# A nanobody against a YecR-like lipoprotein

A phenylalanine sits in a loop of the bacterial YecR-like lipoprotein, near a patch of acidic and hydrophobic side chains. This is the site covered by our binder, a nanobody.

Target: MRFSRTFLGLFSVLLLAACATPTTMSATGGSKADGIVEMSYEYGEFQQPVIDPEQGMASAIQRCKAWDYKKAEPFDGGVATCIIPGGLGGCARMRQTISYQCIN

Starting binder: QVQLVESGGGLVQTGDSLRLSCAASGRTVSDYAMGWFRQAPGKERELVAAISASGRYTYYADFAKGRFTISRDNAKNMLYLRMSSLKPEDTAVYYCAATTGGPMGRREDYYDYWGQGTQVTVSS

A model of the two together, with the target as the first chain:
């Protein structure tokens, strides 16, 4: 029954995806002087946020264009910050922030 | 035009720390994003760390995270790289770079000005 154990492992991943929560990124900060836009989303401890990377990129580009740049490029993979602590050393609410470099 | 001159390289032992400096001249670089790149023999030049014009935002290559710190002093027109826990794999020529276009990026084609480099050699 090796097939069944492998399927159970994949089924566990699918169960996490079934708890998925569509989440919209929004501009939460940045620096016009540095040409950087910060885009963030939040999620709870038992949520798996599902973001559209193209939505985040499009929003970042629009803010870069307001500063007379033409494009944006993600700067890193993002920074996770706990904004509401949970029990047992966990985090009740996380904020993920992705920084975008405005470019021409 | 901007001239960049690196200093502080040398021969050190595994586990040592070293601080590289980059002096900018000819023009104030306070509006320029800056970075450190390195090139080991037979390898392509790679980003080590980058810093935004204000110094508020920094980026580190994976190998540099937790060991290297980029910083700048805009009043002195200086860029710095503090390297700690050095390894033989860190042996390379280290280059200071700056860009007129403002973007702090990982690619060397974003950078318009380059120094001549300073050699760092880490012995086992």
């Amino acid at each position: 029954m090796r097939f069944s154990r492998t399927f159970l492992g994949l089924f566990s991943v699918l169960l996490l995806a079934a708890c998925a929560t569509p989440t919209t990124m929004s501009a939460t900060g940045g620096s016009k002087a540095d040409g950087i836009v910060e885009m963030s989303y939040e999620y709870g401890e038992f949520q798996q946020p599902v973001i559209d990377p193209e939505q985040g990129m499009a929003s970042a580009i629009q803010r870069c264009k307001a500063w007379d740049y033409k494009k944006a490029e993600p700067f890193d993979g993002g920074v996770a910050t706990c904004i509401i602590p949970g029990g047992l050393g966990g985090c009740a609410r996380m904020r993920q922030t992705i920084s975008y470099q405005c470019i021409n | 035009q901007v001239q960049l001159v690196e200093s502080g390289g040398g021969l050190v032992q595994t586990g040592d720390s070293l601080r590289l400096s980059c002096a900018a001249s000819g023009r104030t670089v306070s509006d320029y994003a800056m970075g450190w790149f390195r090139q080991a023999p037979g390898k392509e030049r790679e980003l080590v760390a980058a810093i935004s014009a204000s110094g508020r935002y920094t980026y580190y290559a994976d190998f540099a995270k937790g060991r290297f710190t980029i910083s700048r002093d805009n009043a002195k027109n200086m860029l710095y790289l503090r390297m700690s826990s050095l390894k033989p794999e860190d042996t390379a020529v280290y280059y200071c770079a700056a860009t007129t276009g403002g973007p702090m990026g990982r690619r060397e084609d974003y950078y318009d000005y380059w120094g001549q480099g300073t050699q760092v050699t880490v012995s086992s």

All structures and binding changes here are computed, not measured. Numbering is sequential along each chain, without antibody conventions. Mutations are always in the binder, and each trial modifies the incumbent, the best design so far.

## Trial 1

The first mutation is Tyr57→Arg, in CDR2. The tyrosine lies against target Asp34, Ile36, Glu38 and Phe75, and hydrogen-bonds to Glu38.

Upon this mutation, the complex is predicted to form far less readily. No reliable binding geometry emerges. Arginine complements the acidic residues in charge, but probably cannot replace a flat ring against the hydrophobic ones.

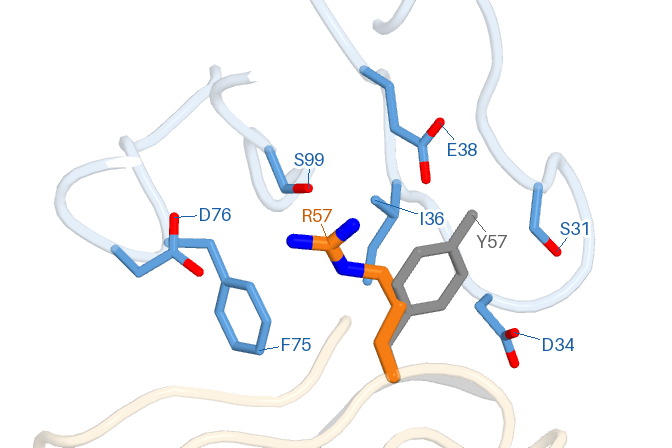
Tyr57→Arg overlaid on the earlier pose near target Asp34, Ile36, Glu38 and Phe75, with the old side chain gray, the new orange and target residues blue. Here and below, any dashes link polar atoms that lie close in one sampled model; the text goes by what most predictions agree on, which may be fewer bonds.

## Trial 2

Pro103→Ala and Met104→Ile alter CDR3. The proline rests on target Gln101 and Ile103; the methionine touches target Phe75, and its backbone hydrogen-bonds to Gln101.

With these mutations, the binder is expected to bind far less tightly. Its placement becomes uncertain. The pair may reshape the loop, but their effects cannot be separated.

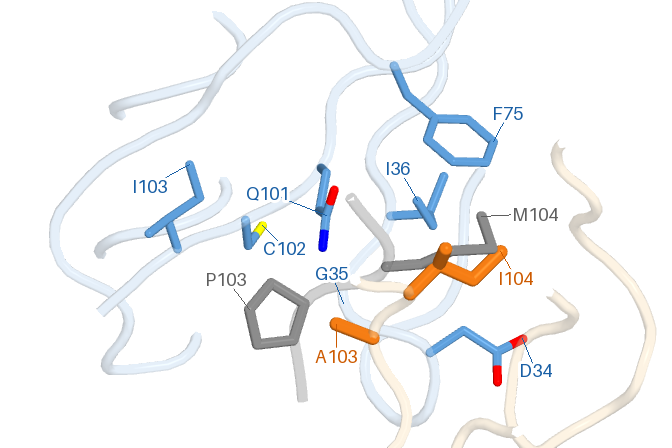
Pro103→Ala and Met104→Ile near target Phe75, Gln101 and Ile103.

## Trial 3

Ala53→Trp changes a CDR2 residue that only grazes target Asp34.

Introducing tryptophan raises the predicted affinity, and the variant becomes the incumbent. Trp53 contacts target Ala33, and its backbone hydrogen-bonds to Asp34. The large ring plausibly helps seat CDR2 against this short helix.

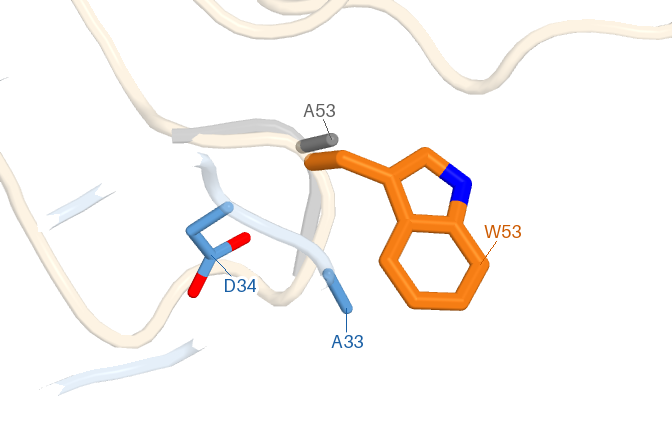
Ala53→Trp beside target Ala33 and Asp34.

## Trial 4

Ser52→Thr in CDR2 accompanies Met104→Lys in CDR3. The serine hydrogen-bonds to target Asp34, while the methionine engages target Phe75 and Gln101.

Given both mutations, the binder is predicted to bind better, and they are carried forward. Thr52 keeps the hydrogen bond and also reaches target Ile36 and Phe75, as suits a hydroxyl with an added methyl group. Lys104 only brushes target Gln101 and Ile103, while binder Pro103 now meets target Asp34, Gly35 and Tyr69. Either mutation could account for the gain.

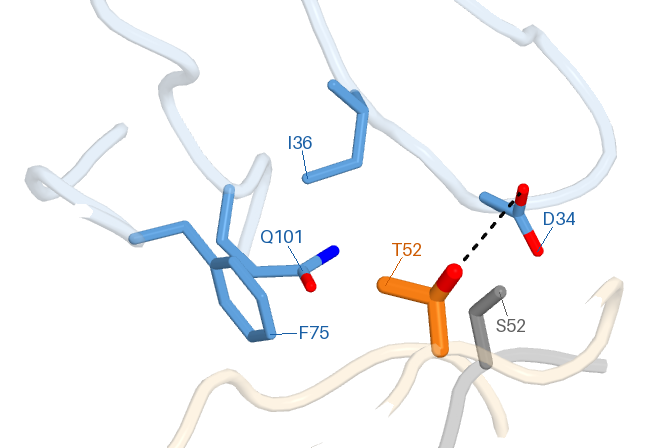
Ser52→Thr among target Asp34, Ile36 and Phe75.

## Trial 5

Tyr57→His and Tyr59→Arg replace CDR2 rings that both touch target Phe75. Besides its original contacts, Tyr57 now reaches target Ser31 and Ser99.

In the model, this variant binds far less favorably than the incumbent. It has no dependable pose. Histidine is shorter and more polar than tyrosine and may cover the patch poorly, though the loss of Tyr59 could also matter.

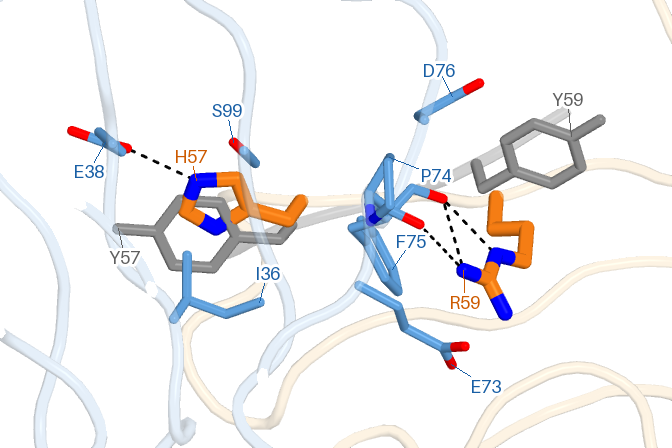
Tyr57→His and Tyr59→Arg near target Ile36, Glu38 and Phe75.

## Trial 6

Ser54→Thr in CDR2 joins Thr99→Ser, Pro103→Arg and Arg106→Leu in CDR3. Ser54 hydrogen-bonds to target Asp34, and Thr99 has no lasting contact. Pro103 touches target Asp34, Gly35 and Tyr69; Arg106 lies against target Phe75 and hydrogen-bonds to its backbone.

Set against the incumbent, this variant is a stronger predicted binder and takes its place. Thr54 preserves the hydrogen bonding and adds packing on Asp34, Leu106 offers Phe75 a nonpolar partner, and neither Ser99 nor Arg103 steadily engages the target.

Elsewhere, binder Gly102 gains a backbone-to-backbone hydrogen bond with target Asn104, binder Lys104 settles on target Gln101, and Trp53 leaves target Ala33. CDR3 may have found a better fit, but no single mutation can be credited.

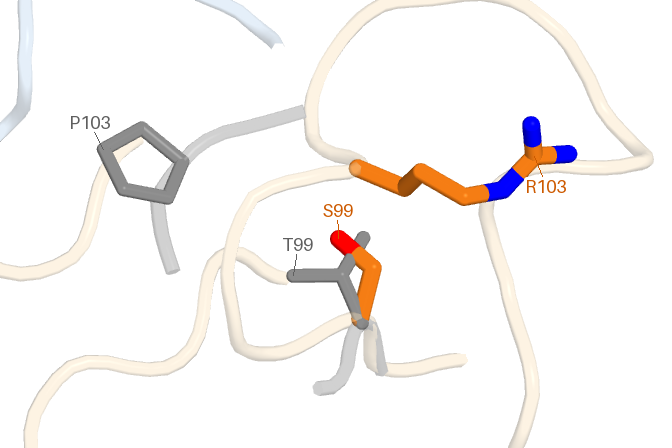
Pro103→Arg and Thr99→Ser, with the old binder overlaid on the new pose and no target residue near enough to draw.

## Trial 7

Tyr57→Leu is paired with Arg107→Asn in CDR3. The tyrosine spans the patch from target Ser31 to Phe75, whereas the arginine scarcely meets target Glu73.

Upon these mutations, the complex is predicted to form much less readily. The model cannot place the binder with confidence. Leucine is hydrophobic but lacks both the ring and a hydroxyl for target Glu38, making it the likelier cause.

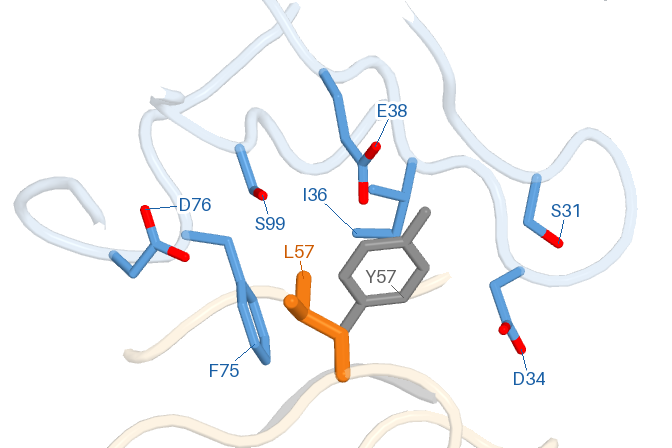
Tyr57→Leu near target Asp34, Ile36, Glu38 and Phe75.

## Trial 8

Gly102→Pro changes the CDR3 residue whose backbone pairs with that of target Asn104.

With proline here, the binder is expected to bind less tightly. The hydrogen bond survives and packing on Asn104 is added, so the contacts do not explain the decline. The loop may need glycine's conformational freedom.

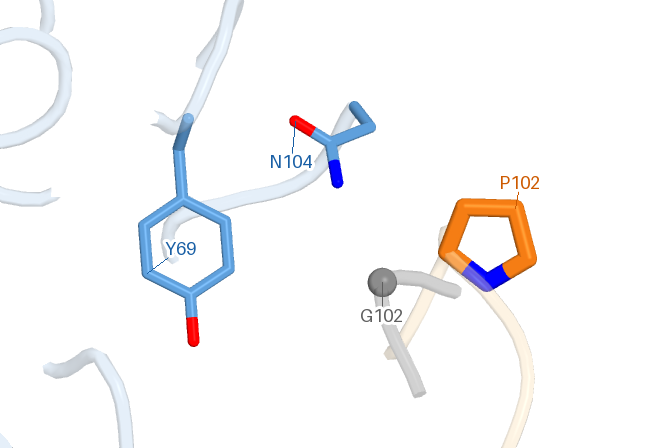
Gly102→Pro beside target Tyr69 and Asn104.

## Trial 9

Trp53→Ser and Arg56→Lys both fall in CDR2. The tryptophan's backbone hydrogen-bonds to target Asp34. The arginine forms a salt bridge with target Glu38 and a hydrogen bond to the backbone of target Gly30.

Introducing the pair sharply lowers the predicted affinity. Ser53 keeps the backbone bond and adds its own to Asp34, but Lys56 merely skims Gly30 and Asp34. Lysine seems unable to bridge partners as arginine's guanidinium group does, although losing tryptophan may contribute.

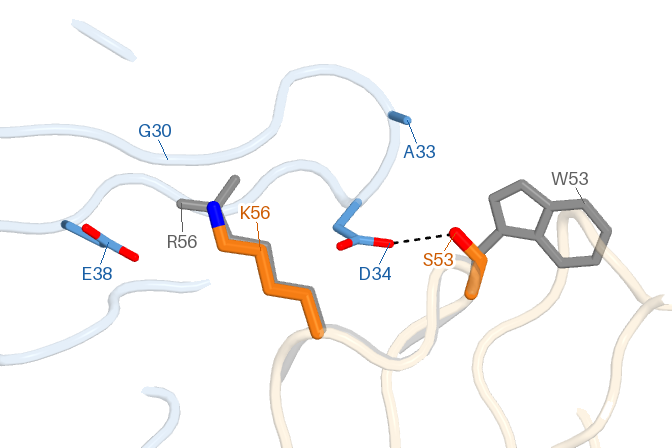
Arg56→Lys and Trp53→Ser near target Gly30, Ala33, Asp34 and Glu38.

## Trial 10

Arg56→Thr and Tyr57→Arg replace neighbors that both bond to target Glu38.

Given these mutations, the binder is predicted to bind far worse. No credible pose is found. An arginine one position along apparently cannot compensate for the lost salt bridge and ring.

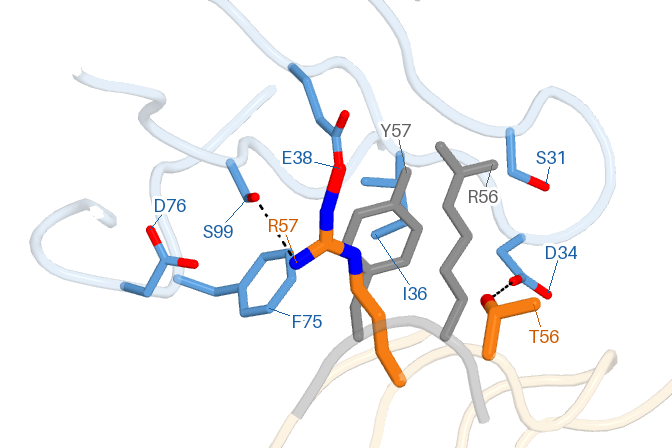
Tyr57→Arg and Arg56→Thr near target Asp34, Ile36, Glu38 and Phe75.

## Trial 11

This trial combines Trp53→Ala, Thr54→Ser, Arg56→Lys and Lys104→Arg. Trp53 and Thr54 bond to target Asp34, Arg56 links target Gly30 and Glu38, and Lys104 rests on target Gln101.

In the model, the variant binds much less favorably than the incumbent. Ala53 and Ser54 retain their hydrogen bonds, and Arg104 adds bonds to the backbone of target Ala33 and Asp34. However, Lys56 again misses Glu38, and Ser54 and Tyr57 no longer pack against Asp34. A loosened CDR2 plausibly outweighs the new bonds.

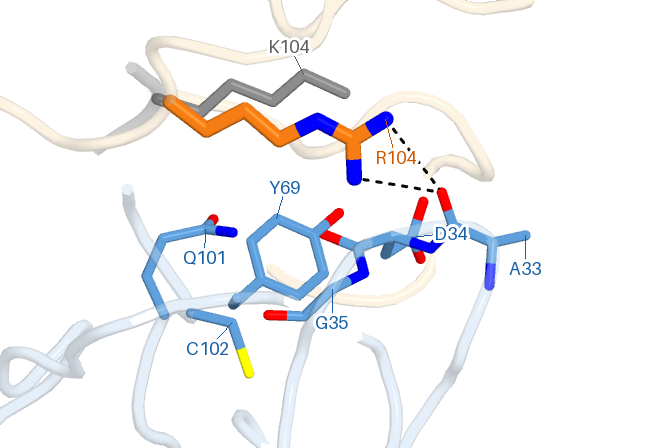
Lys104→Arg near target Ala33, Asp34 and Gln101.

## Trial 12

Arg56→Val and Gly102→Ile replace the partner of target Gly30 and Glu38 and the backbone partner of target Asn104, respectively.

Set against the incumbent, this variant is a far weaker predicted binder. Val56 only grazes target Asp34, and Ile102 touches Asn104 without hydrogen bonding. The lost polar links at either position could be responsible.

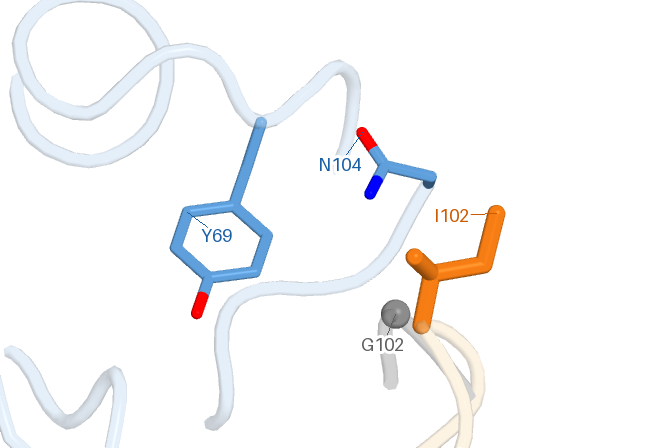
Gly102→Ile beside target Tyr69 and Asn104.

## Trial 13

Trp53→Lys, Tyr57→Val, Thr58→Asn and Gly102→Tyr are made together. Trp53 bonds to target Asp34, Tyr57 covers the patch around target Ile36, Thr58 brushes target Phe75, and Gly102 pairs with target Asn104.

Upon these mutations, the complex is predicted to form far less readily. The binder's position is unresolved. Valine is probably too small to replace Tyr57, but the other changes obscure its share.

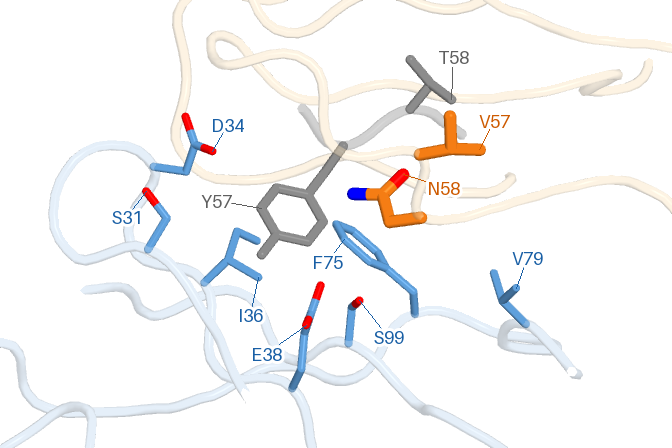
Tyr57→Val and Thr58→Asn near target Ile36, Glu38 and Phe75.

## Trial 14

Gly102→Leu and Arg107→Thr alter CDR3, where the glycine pairs with target Asn104 and the arginine lightly touches target Glu73.

With both, the binder is expected to bind much less tightly. Leu102 contacts target Tyr69 and still hydrogen-bonds to Asn104, though no longer backbone to backbone. Thr107 has no steady contact, and binder Tyr110 stops packing against Glu73. Either mutation may have displaced the loop.

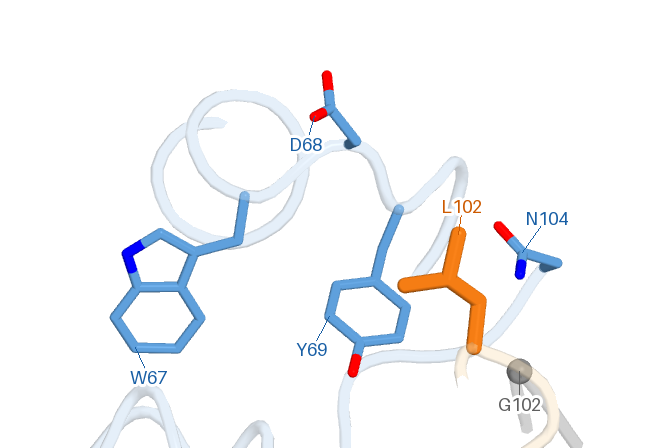
Gly102→Leu near target Tyr69 and Asn104.

## Trial 15

Tyr57→Arg is combined with Arg107→Ser. The tyrosine contacts target Ser31, Asp34, Ile36, Glu38 and Phe75; the arginine sits at the edge of target Glu73.

Introducing them greatly lowers the predicted affinity. No trustworthy pose results. Since Tyr57→Arg alone does the same in trial 1, it probably suffices here.

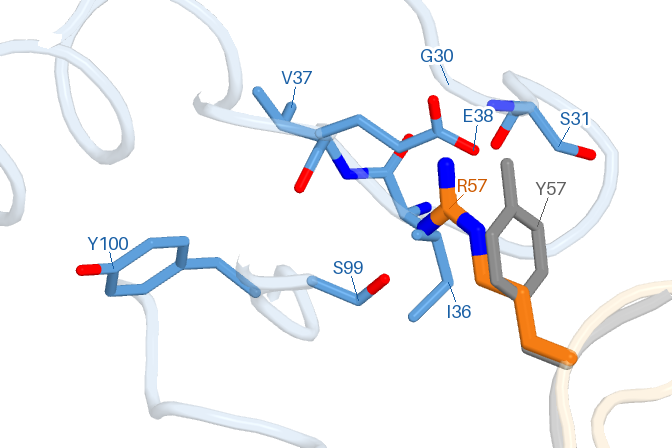
Tyr57→Arg overlaid on the earlier pose near target Ser31, Ile36 and Glu38.

## Trial 16

Leu106→Phe changes a CDR3 side chain resting on target Phe75.

Given this mutation, the binder is predicted to bind far worse. Phe106 still meets Phe75, but binder Thr52 loses target Ile36 and Phe75, and Gly102 loses its backbone pairing with target Asn104. The rigid ring appears to shift both loops.

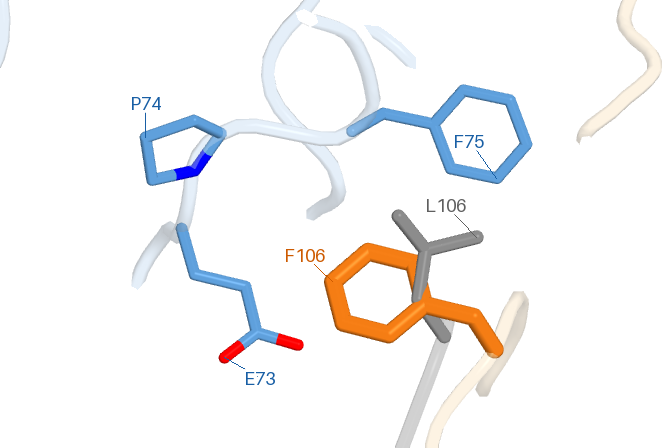
Leu106→Phe beside target Glu73, Pro74 and Phe75.

## What the target wants

The best design comes from trial 6 and carries Ser52→Thr, Ala53→Trp, Ser54→Thr, Thr99→Ser, Pro103→Arg, Met104→Lys and Arg106→Leu. Its interface is modelled with confidence, and its predicted binding far exceeds that of the starting binder.

Final binder: QVQLVESGGGLVQTGDSLRLSCAASGRTVSDYAMGWFRQAPGKERELVAAITWTGRYTYYADFAKGRFTISRDNAKNMLYLRMSSLKPEDTAVYYCAASTGGRKGLREDYYDYWGQGTQVTVSS

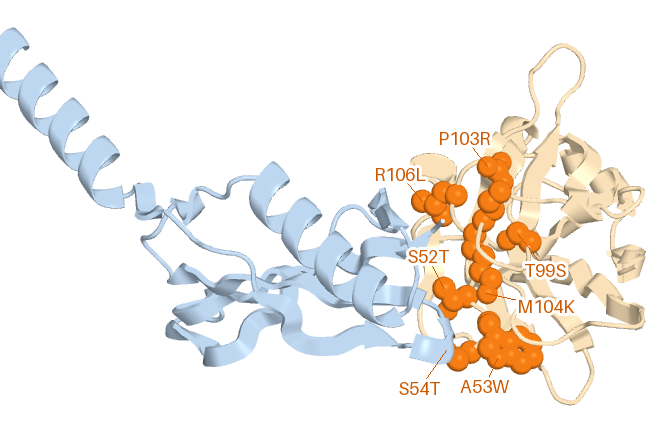
The final complex, with the target pale blue, the binder pale orange and side chains that differ from the start as orange spheres.

The predictions favor an interface anchored by CDR2. Tyr57 supplies a ring for target Ile36 and Phe75 and a hydroxyl for Glu38, while Arg56 links Glu38 to Gly30. Small hydroxyl-bearing residues at binder positions 52 and 54 suit target Asp34, with bulky Trp53 between them. Binder Tyr59 and Leu106 add nonpolar contact with Phe75.

In CDR3, the predictions favor glycine at 102 for backbone pairing with target Asn104; Lys104 and Tyr110, which meet target Gln101 and Glu73, complete the interface. They argue against replacing Tyr57 or Gly102, against phenylalanine at 106, and against replacing Arg56, even with lysine, although Arg56 is never changed alone. Added charge or bulk is no modelled advantage when it costs these contacts.